# Single-residue changes in a nanobody against an Acinetobacter Csu type fimbrial protein

Target, Csu type fimbrial protein from Acinetobacter: MQVMNIHFLRILNLLFSMGLKMFLKIKHFFYSTTVLILLFSSTQTFADCNVSSNGVSFGNYDVFAVNHTDSAGTLTINCSVETPPYTLKLAPGSSGNFSQRKMFKGGDYLAYNIYSDAARTLVWGDGTNSSVTISGQTGTTPEEHTLYGRISAGQNVSVGNYSDTIIVTIVF

Binder, starting nanobody (VHH): EVQLVESGGGVVQPGGSLRLSCVASRIDLSLSVIAWYRQTPGNQRDWLATITIDDTTEYADSVKGRFTVSRDNAKNTVYLQMNSLRPEDTALYYCRDILRDYWGQGTLVTVSS

In silico complex, binder last:
Amino acid sequence: MQVMNIHFLRILNLLFSMGLKMFLKIKHFFYSTTVLILLFSSTQTFADCNVSSNGVSFGNYDVFAVNHTDSAGTLTINCSVETPPYTLKLAPGSSGNFSQRKMFKGGDYLAYNIYSDAARTLVWGDGTNSSVTISGQTGTTPEEHTLYGRISAGQNVSVGNYSDTIIVTIVF
Amino acid sequence: EVQLVESGGGVVQPGGSLRLSCVASRIDLSLSVIAWYRQTPGNQRDWLATITIDDTTEYADSVKGRFTVSRDNAKNTVYLQMNSLRPEDTALYYCRDILRDYWGQGTLVTVSS
């Protein structure tokens, strides 16, 4: 009988306030070879990982400003045991478009993006459509990754609080 | 040739319920951000609810707790469940694809006391 490989992927949805929100969904895949132990006396330990974030809050957007509105947030990976190397993927959000994500308020929207780098040149996504991913590996201490956010200057939008939800996928 | 079609409107007593449907042709609603609006004569359309591609929802304060927006991607349909209807909910109800700015023709809801 073939030994099966079971991978755990956790996505946790997180909603954050302070004007603009990025919603993170993290899946944890947990498997046990306890069935195999009953047959073959083997034991495997699976990581139990939590991913948390305070999201990215941009504060106020000035429709007359000539400079982009930049902000940052933190994505924290906290596992019970050392993990294999992992990859962090971000979904395109509510717009479905990695090249231009959109935050929504009622029937209005505000274009933005999330980048892997402080210079905001590499769109953080799932590795498709010219987006990049982030790699890491954690022991029993948390690992942090920075979410670099930007709202482009020169957008004419109505007043209100704009938000978007981004699903985070961790792949081992 | 893109069409959004609302249905499910009608006459209902106060406290009653209706479910409106928004069905699309030539647009995949699973890839759309859909909002519901309503309009009374002489007024602009009022935003009521939005459902995003990842099924995040937002509601206007006037309907929060009474209205629920949902999506059935297999039927290419978005719904507005309206409960605890009041006379002030009497209006023509529209669905809209926000990003493409397509509107349906509307379905009439009348809440008569």
């Amino acid at each position: 009988m073939q030994v099966m490989n079971i991978h755990f992927l956790r996505i946790l949805n997180l909603l954050f306030s302070m004007g603009l929100k990025m919603f993170l969904k993290i899946k944890h895949f947990f498997y046990s070879t306890t069935v195999l132990i009953l047959l073959f006396s083997s034991t495997q330990t699976f990581a139990d990982c939590n991913v948390s974030s305070n999201g990215v809050s941009f504060g106020n957007y000035d429709v007359f400003a000539v400079n982009h509105t930049d902000s940052a947030g933190t994505l924290t990976i906290n596992c019970s045991v050392e993990t294999p190397p992992y990859t962090l993927k971000l979904a395109p959000g509510s717009s479905g478009n990695f090249s231009q994500r959109k935050m929504f308020k009622g029937g209005d929207y505000l274009a933005y993006n999330i980048y892997s780098d402080a210079a905001r040149t590499l769109v953080w996504g799932d590795g498709t459509n010219s987006s990049v991913t982030i790699s890491g590996q954690t022991g029993t201490t948390p690992e942090e990754h920075t979410l670099y956010g930007r709202i482009s200057a020169g957008q004419n939008v109505s007043v209100g609080n704009y938000s978007d939800t981004i699903i985070v996928t961790i792949v081992f | 040739e893109v069409q959004l079609v609302e249905s499910g409107g009608g006459v209902v007593q106060p406290g009653g319920s209706l479910r409106l449907s928004c069905v699309a042709s030539r647009i995949d609603l699973s890839l759309s951000v859909i909002a519901w609006y309503r309009q009374t004569p002489g007024n602009q359309r009022d935003w009521l609810a939005t459902i995003t591609i990842d099924d995040t929802t937002e509601y206007a304060d006037s309907v929060k707790g009474r209205f629920t927006v949902s999506r059935d991607n297999a039927k290419n349909t978005v719904y507005l469940q309206m409960n605890s209807l009041r006379p002030e909910d009497t209006a023509l109800y529209y669905c809209r694809d926000i990003l493409r700015d397509y509107w349906g023709q509307g379905t009439l809801v009348t809440v008569s006391s």

Csu fimbriae help Acinetobacter attach to surfaces, and the sequence shown may be one domain of the protein. Every structure and outcome below is the output of a prediction model; none has been checked at the bench. Numbering runs sequentially along each chain as shown, not by an antibody scheme.

## The site

The target surface combines strand residues Lys102, Phe104, Lys105 and Tyr109 with two loop stretches, Gly93 to Gly96 and Gly106 to Gly107. It offers aromatic rings, positive charge and exposed backbone.

In the starting nanobody, Val33 (CDR1) sits against target Ser94 and Phe104. Framework Trp47 covers Gly106, and the side chain of Thr50 (CDR2) hydrogen-bonds to that glycine's backbone. Also in CDR2, Ile53 touches Ser94, Asp54 touches Thr165, and Glu58 pairs its charge with Lys105 while hydrogen-bonding to the backbone of Gly106. In CDR3, Arg96 hydrogen-bonds to the backbone of Gly107, Ile98 lies against Phe104, Gly107 and Tyr109, and Leu99 meets Ser95, Lys102, Phe104 and Tyr109.

Each trial is compared with the reference, the best design so far, which at first is the starting nanobody.

## Trial 1: p.Thr52Leu

Thr52, in CDR2, makes only a marginal contact with target Ser94. The change replaces this small polar side chain with a larger, nonpolar one.

Relative to the reference, p.Thr52Leu is predicted to bind better, and it becomes the new reference. Leu52 now rests against Phe104, while Asp54 loses its firm contact with Thr165. The likely reason is that a nonpolar side chain suits the aromatic ring better than threonine does.

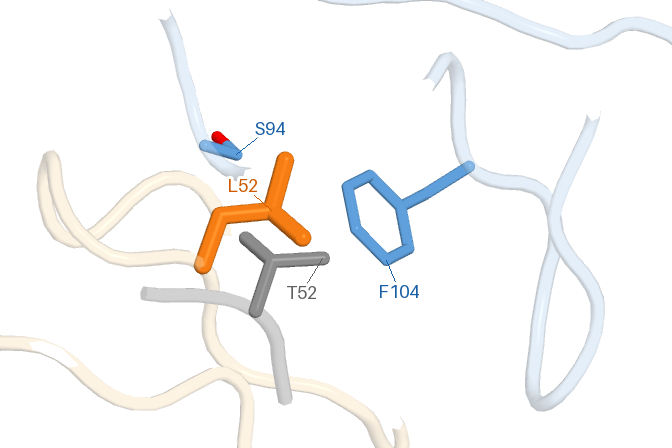
Close-up of p.Thr52Leu, with the old side chain in gray, the new one in orange and target residues Ser94 and Phe104 in blue. In every panel, a dashed line is a polar contact in that particular model; the description keeps to bonds found in a majority of the models.

## Trial 2: p.Leu52Ile

Leu52 lies against target Phe104. Isoleucine has the same number of carbons but branches next to the backbone.

Binding verdict, p.Leu52Ile in the binder: worsened, by prediction. The reference keeps Leu52. Ile52 has only glancing contact with Ser94 and Phe104. Since both residues are nonpolar, side-chain shape probably matters here as well as polarity.

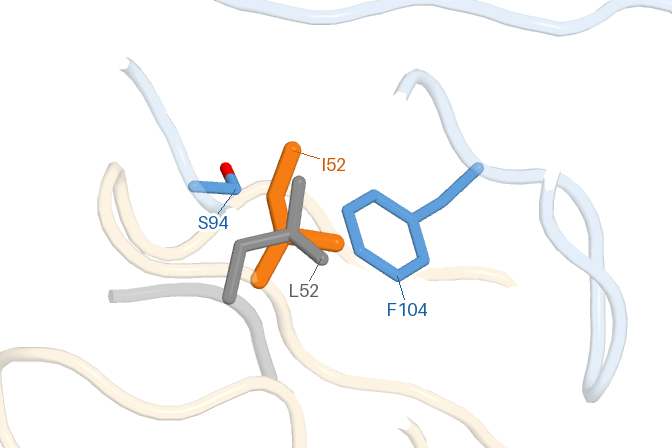
Close-up of p.Leu52Ile beside target residues Ser94 and Phe104.

## Trial 3: p.Glu58Asp

Glu58, in CDR2, hydrogen-bonds to the backbone of target Gly106; its salt bridge with Lys105, present in the starting design, is not seen consistently in the reference. Aspartate keeps the negative charge on a shorter side chain.

Per the model, p.Glu58Asp probably leaves recognition of the target intact, so the reference is unchanged. Asp58 makes both the salt bridge with Lys105 and the hydrogen bond to Gly106. The retained acid group plausibly explains the similar result.

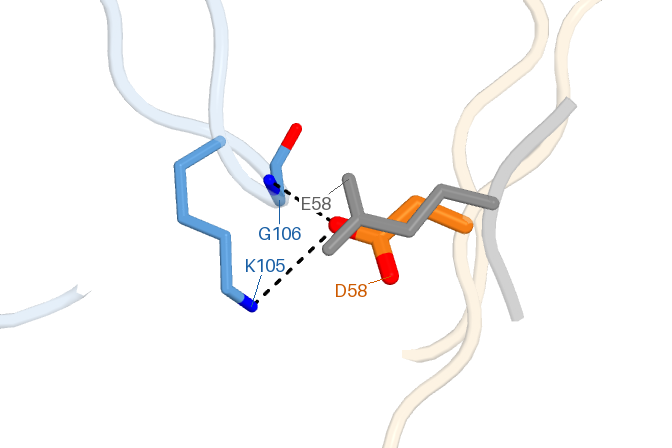
Close-up of p.Glu58Asp beside target residues Lys105 and Gly106.

## Trial 4: p.Arg96Tyr

Arg96, in CDR3, hydrogen-bonds to the backbone of target Gly107. Tyrosine removes the positive charge and brings an aromatic ring.

For the p.Arg96Tyr variant, the predicted strength of binding persists, and the reference stands. Tyr96 has no lasting contact with the target, and nearby Leu99 no longer touches Tyr109. The Arg96 hydrogen bond therefore seems to contribute little, though the contacts do not show what makes up for its loss.

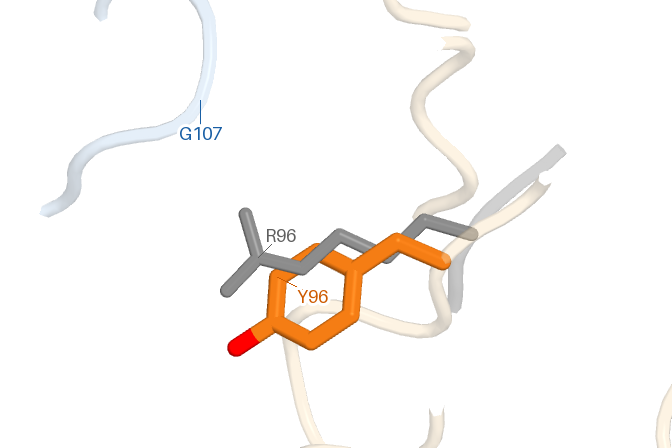
Close-up of p.Arg96Tyr beside target residue Gly107.

## Trial 5: p.Thr56Asn

Thr56, in CDR2, has no lasting contact with the target. Asparagine is slightly larger and also polar.

Logged p.Thr56Asn. Predicted affinity for the target: maintained. The reference does not change. Asn56 brushes Thr165 and does no more, which probably adds too little to matter.

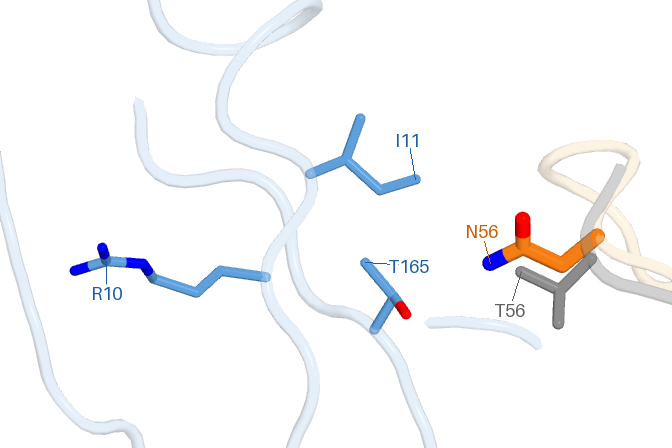
Close-up of p.Thr56Asn beside target residues Arg10, Ile11 and Thr165.

## Trial 6: p.Thr56Trp

The same position, still without a lasting contact, now receives a large aromatic side chain.

I'd call p.Thr56Trp neutral for binding the target, as a prediction; the reference remains as it was. Even tryptophan finds no lasting partner here. Position 56 probably lies at the margin of the interface, where size alone brings no benefit.

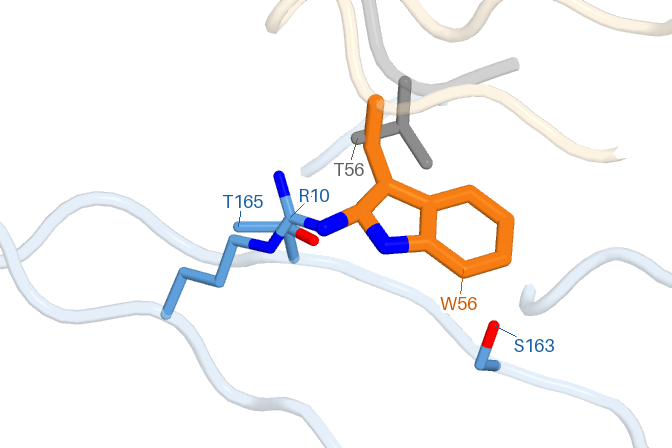
Close-up of p.Thr56Trp beside target residues Arg10, Ser163 and Thr165.

## Trial 7: p.Asp54Met

Asp54, in CDR2, has a slight contact with target Thr165. Methionine exchanges its charge for a longer, nonpolar side chain.

Relative to the reference, p.Asp54Met is predicted to bind about the same, and it is not carried forward. Met54 settles against Ile167, a sensible nonpolar pairing. That contact appears to be worth little overall, though the contacts do not show why.

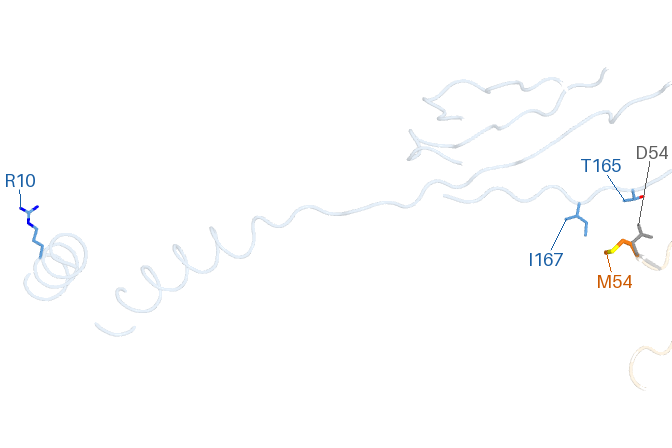
Close-up of p.Asp54Met beside target residues Arg10, Thr165 and Ile167.

## Trial 8: p.Ile53Leu

Ile53, in CDR2, touches target Ser94. Leucine is equally nonpolar and differs only in where it branches.

Binding verdict, p.Ile53Leu in the binder: steady, by prediction. Ile53 stays in the reference. Leu53 touches the same serine, and a similar side chain making the same contact plausibly gives a similar result.

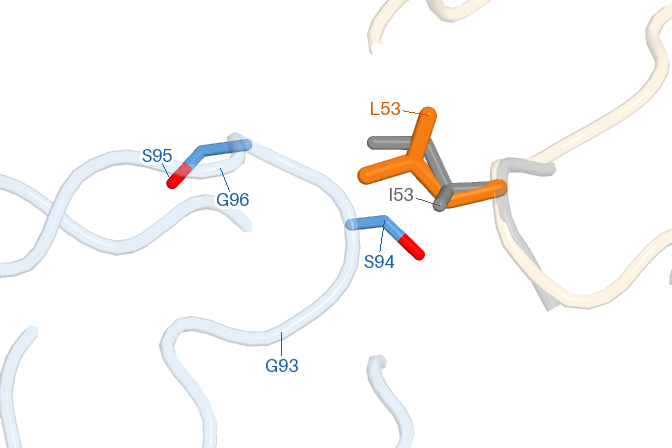
Close-up of p.Ile53Leu beside target residues Gly93, Ser94, Ser95 and Gly96.

## Trial 9: p.Asp54Trp

Asp54, with its slight contact to target Thr165, is now replaced by a bulky aromatic residue.

Per the model, p.Asp54Trp probably leaves recognition of the target intact, and the reference is retained. Trp54 reaches Ile167, as Met54 does. Two quite different nonpolar side chains make this contact without a predicted gain, so the position seems tolerant rather than influential.

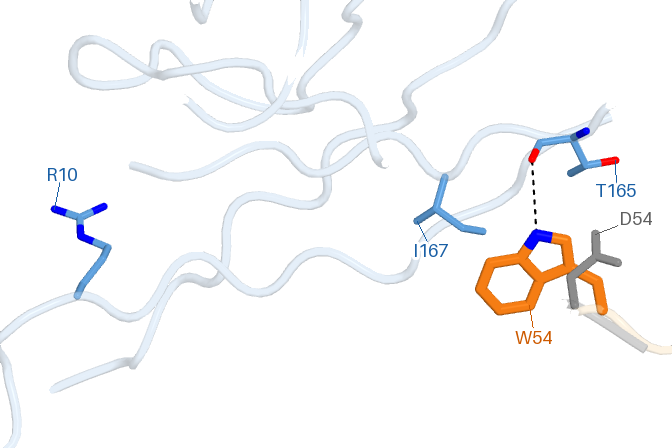
Close-up of p.Asp54Trp beside target residues Arg10, Thr165 and Ile167.

## Trial 10: p.Leu99Trp

Leu99, in CDR3, touches four target residues: Ser95, Lys102, Phe104 and Tyr109. Tryptophan stays largely nonpolar but is much larger.

For the p.Leu99Trp variant, the predicted strength of binding shrinks sharply, and the reference keeps Leu99. The model does not place this variant reliably on the target, so no new contacts can be read. One plausible cause is that the space filled by leucine cannot take the extra bulk.

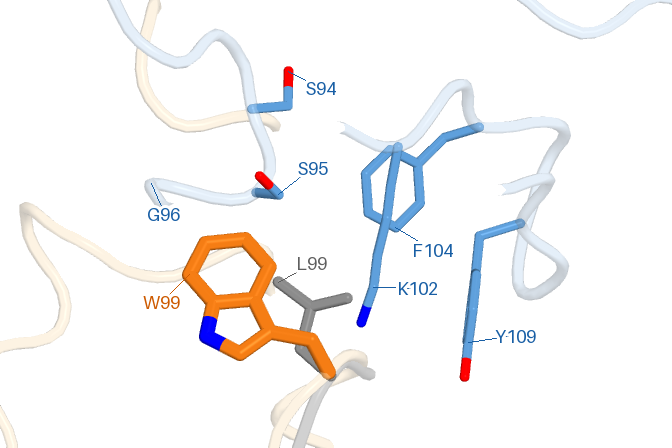
Close-up of p.Leu99Trp beside target residues Ser94, Ser95, Gly96, Lys102, Phe104 and Tyr109.

## Trial 11: p.Ile53Arg

Ile53 touches target Ser94. Arginine brings a longer side chain and a positive charge.

Logged p.Ile53Arg. Predicted affinity for the target: improved. The reference now carries both Leu52 and Arg53. Arg53 keeps the contact with Ser94 and adds Gly96, although Leu99 gives up Tyr109. The longer side chain probably covers more of this loop than isoleucine or leucine can.

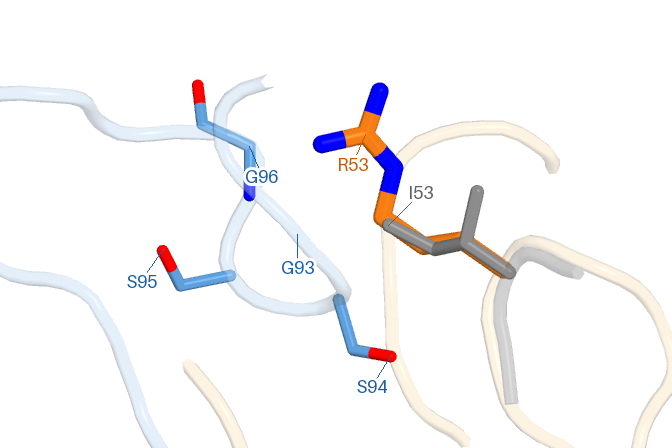
Close-up of p.Ile53Arg beside target residues Gly93, Ser94, Ser95 and Gly96.

## Trial 12: p.Glu58Phe

Glu58 forms a salt bridge with target Lys105 and hydrogen-bonds to the backbone of Gly106. Phenylalanine can do neither through its side chain.

I'd call p.Glu58Phe a clear loser for binding the target, as a prediction, and Glu58 stays in the reference. Phe58 only lies against Gly106. Elsewhere, Arg96 loses its hydrogen bond to Gly107, and Leu99 loses Lys102 and Phe104. Removing the acid beside a lysine is the likely trigger.

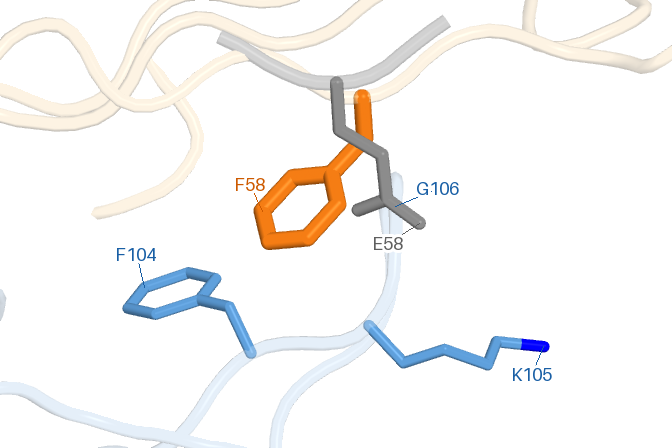
Close-up of p.Glu58Phe beside target residues Phe104, Lys105 and Gly106.

## Trial 13: p.Ile98His

Ile98, in CDR3, lies against target Gly107 and Tyr109. Histidine is polar and carries a ring.

Relative to the reference, p.Ile98His is predicted to bind much worse, so Ile98 is kept. The model gives no dependable placement, and the new contacts are unknown. A polar side chain is probably a poor match for a spot that isoleucine fills with nonpolar surface.

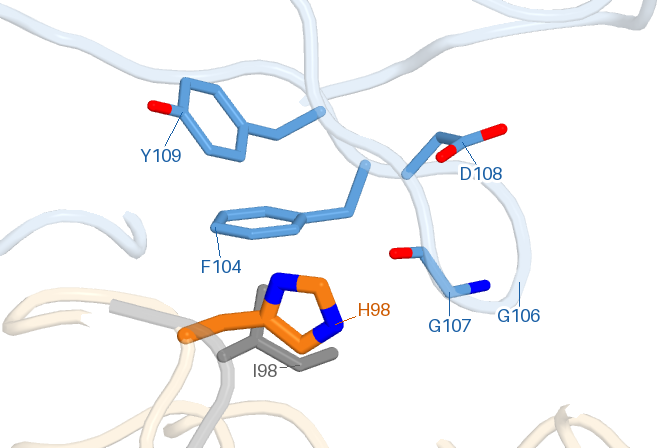
Close-up of p.Ile98His beside target residues Phe104, Gly106, Gly107, Asp108 and Tyr109.

## Trial 14: p.Ile98Val

Ile98, against target Gly107 and Tyr109, is here shortened by one carbon and stays nonpolar.

Binding verdict, p.Ile98Val in the binder: steady, by prediction. The reference is not replaced. Val98 keeps Gly107 but loses Tyr109, and the salt bridge between Glu58 and Lys105 also disappears. Retained nonpolar character may be enough here, though the contacts do not explain why these losses cost so little.

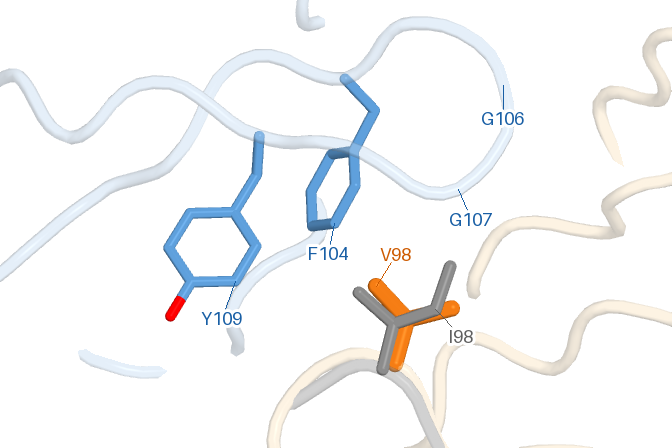
Close-up of p.Ile98Val beside target residues Phe104, Gly106, Gly107 and Tyr109.

## Trial 15: p.Leu52Ile, with Arg53 present

This change was first made beside Ile53 and is now made beside Arg53. Leu52 still rests against target Phe104.

Per the model, p.Leu52Ile probably impairs recognition of the target, and Leu52 stays in the reference. Ile52 merely skims Ser94, while Glu58 gains contact with Lys105. The result matches the earlier one, so the preference for leucine's shape probably does not depend on residue 53.

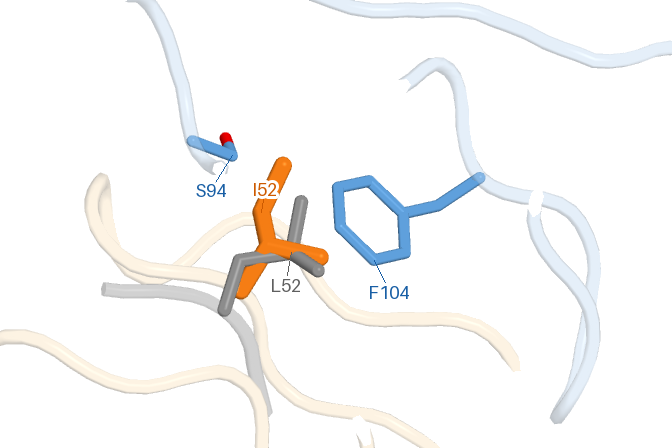
Close-up of p.Leu52Ile in the Arg53 background, beside target residues Ser94 and Phe104.

## Trial 16: p.Leu99Arg

Leu99 touches target Ser95, Lys102 and Phe104. Arginine puts a positive charge in its place.

For the p.Leu99Arg variant, the predicted strength of binding shrinks greatly, and the reference is unchanged. Again the model finds no trustworthy placement. A positive charge near Lys102 is probably unfavorable, as is the loss of a compact nonpolar side chain.

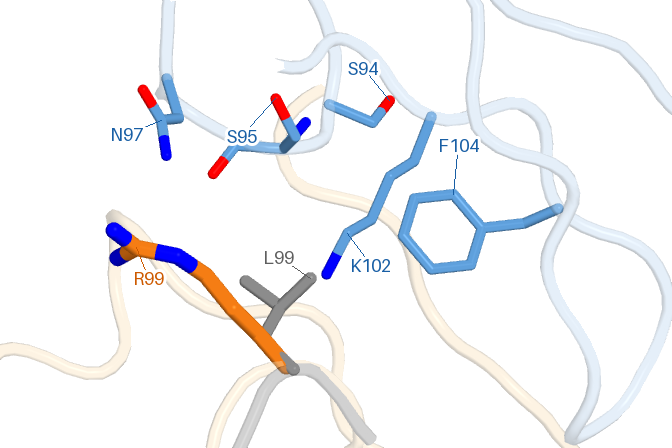
Close-up of p.Leu99Arg beside target residues Ser94, Ser95, Asn97, Lys102 and Phe104.

## Trial 17: p.Val33Gln

Val33, in CDR1, sits against target Phe104. Glutamine is longer and polar.

Logged p.Val33Gln. Predicted affinity for the target: much worsened. The reference keeps Val33. Gln33 still touches Phe104 and gains a hydrogen bond to the backbone of Ser94, yet Glu58 loses its salt bridge with Lys105 and Ile98 loses Tyr109. Placing a polar group in a nonpolar contact probably costs more than the new bond returns.

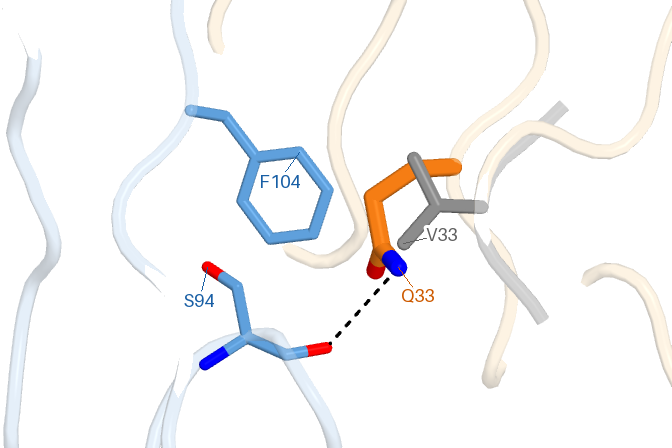
Close-up of p.Val33Gln beside target residues Ser94 and Phe104.

## The final design

The best design overall is p.Thr52Leu/p.Ile53Arg. It is predicted to bind far better than the starting nanobody, and the model is moderately confident in its interface.

Final binder: EVQLVESGGGVVQPGGSLRLSCVASRIDLSLSVIAWYRQTPGNQRDWLATILRDDTTEYADSVKGRFTVSRDNAKNTVYLQMNSLRPEDTALYYCRDILRDYWGQGTLVTVSS

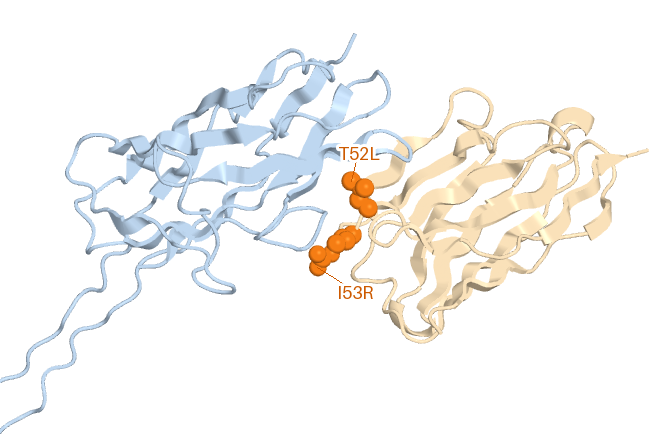
The whole final complex, with the target in pale blue, the binder in pale orange and the side chains that differ from the start as orange spheres.

## What this target wants from a binder

The predictions favor a nonpolar center around target Phe104, bordered by polar and charged contacts. Binder positions 33, 52, 98 and 99 supply that center. Leucine is the predicted best of the three residues seen at 52, ahead of threonine and isoleucine. Position 99 favors leucine over both a bulkier ring and a positive charge. Position 98 accepts isoleucine or valine but not histidine, and position 33 favors valine over glutamine, even though glutamine gains a hydrogen bond.

At the border, position 58 calls for an acid, either glutamate or aspartate, facing Lys105 and Gly106. The salt bridge alone may not decide the outcome, since it is lost in the Val98 variant at little predicted cost. Position 53 favors a long, positively charged side chain over the Ser94 to Gly96 loop, though the trials do not separate the value of length from that of charge.

Positions 54, 56 and 96 tolerate the changes tried, so they offer little predicted gain. Trp47 and Thr50 both contact Gly106 but are never varied, so their importance remains open. The main things to avoid are polar or oversized side chains in the center, and loss of the acid at 58. A new contact is not enough by itself: several variants gain one without any predicted benefit.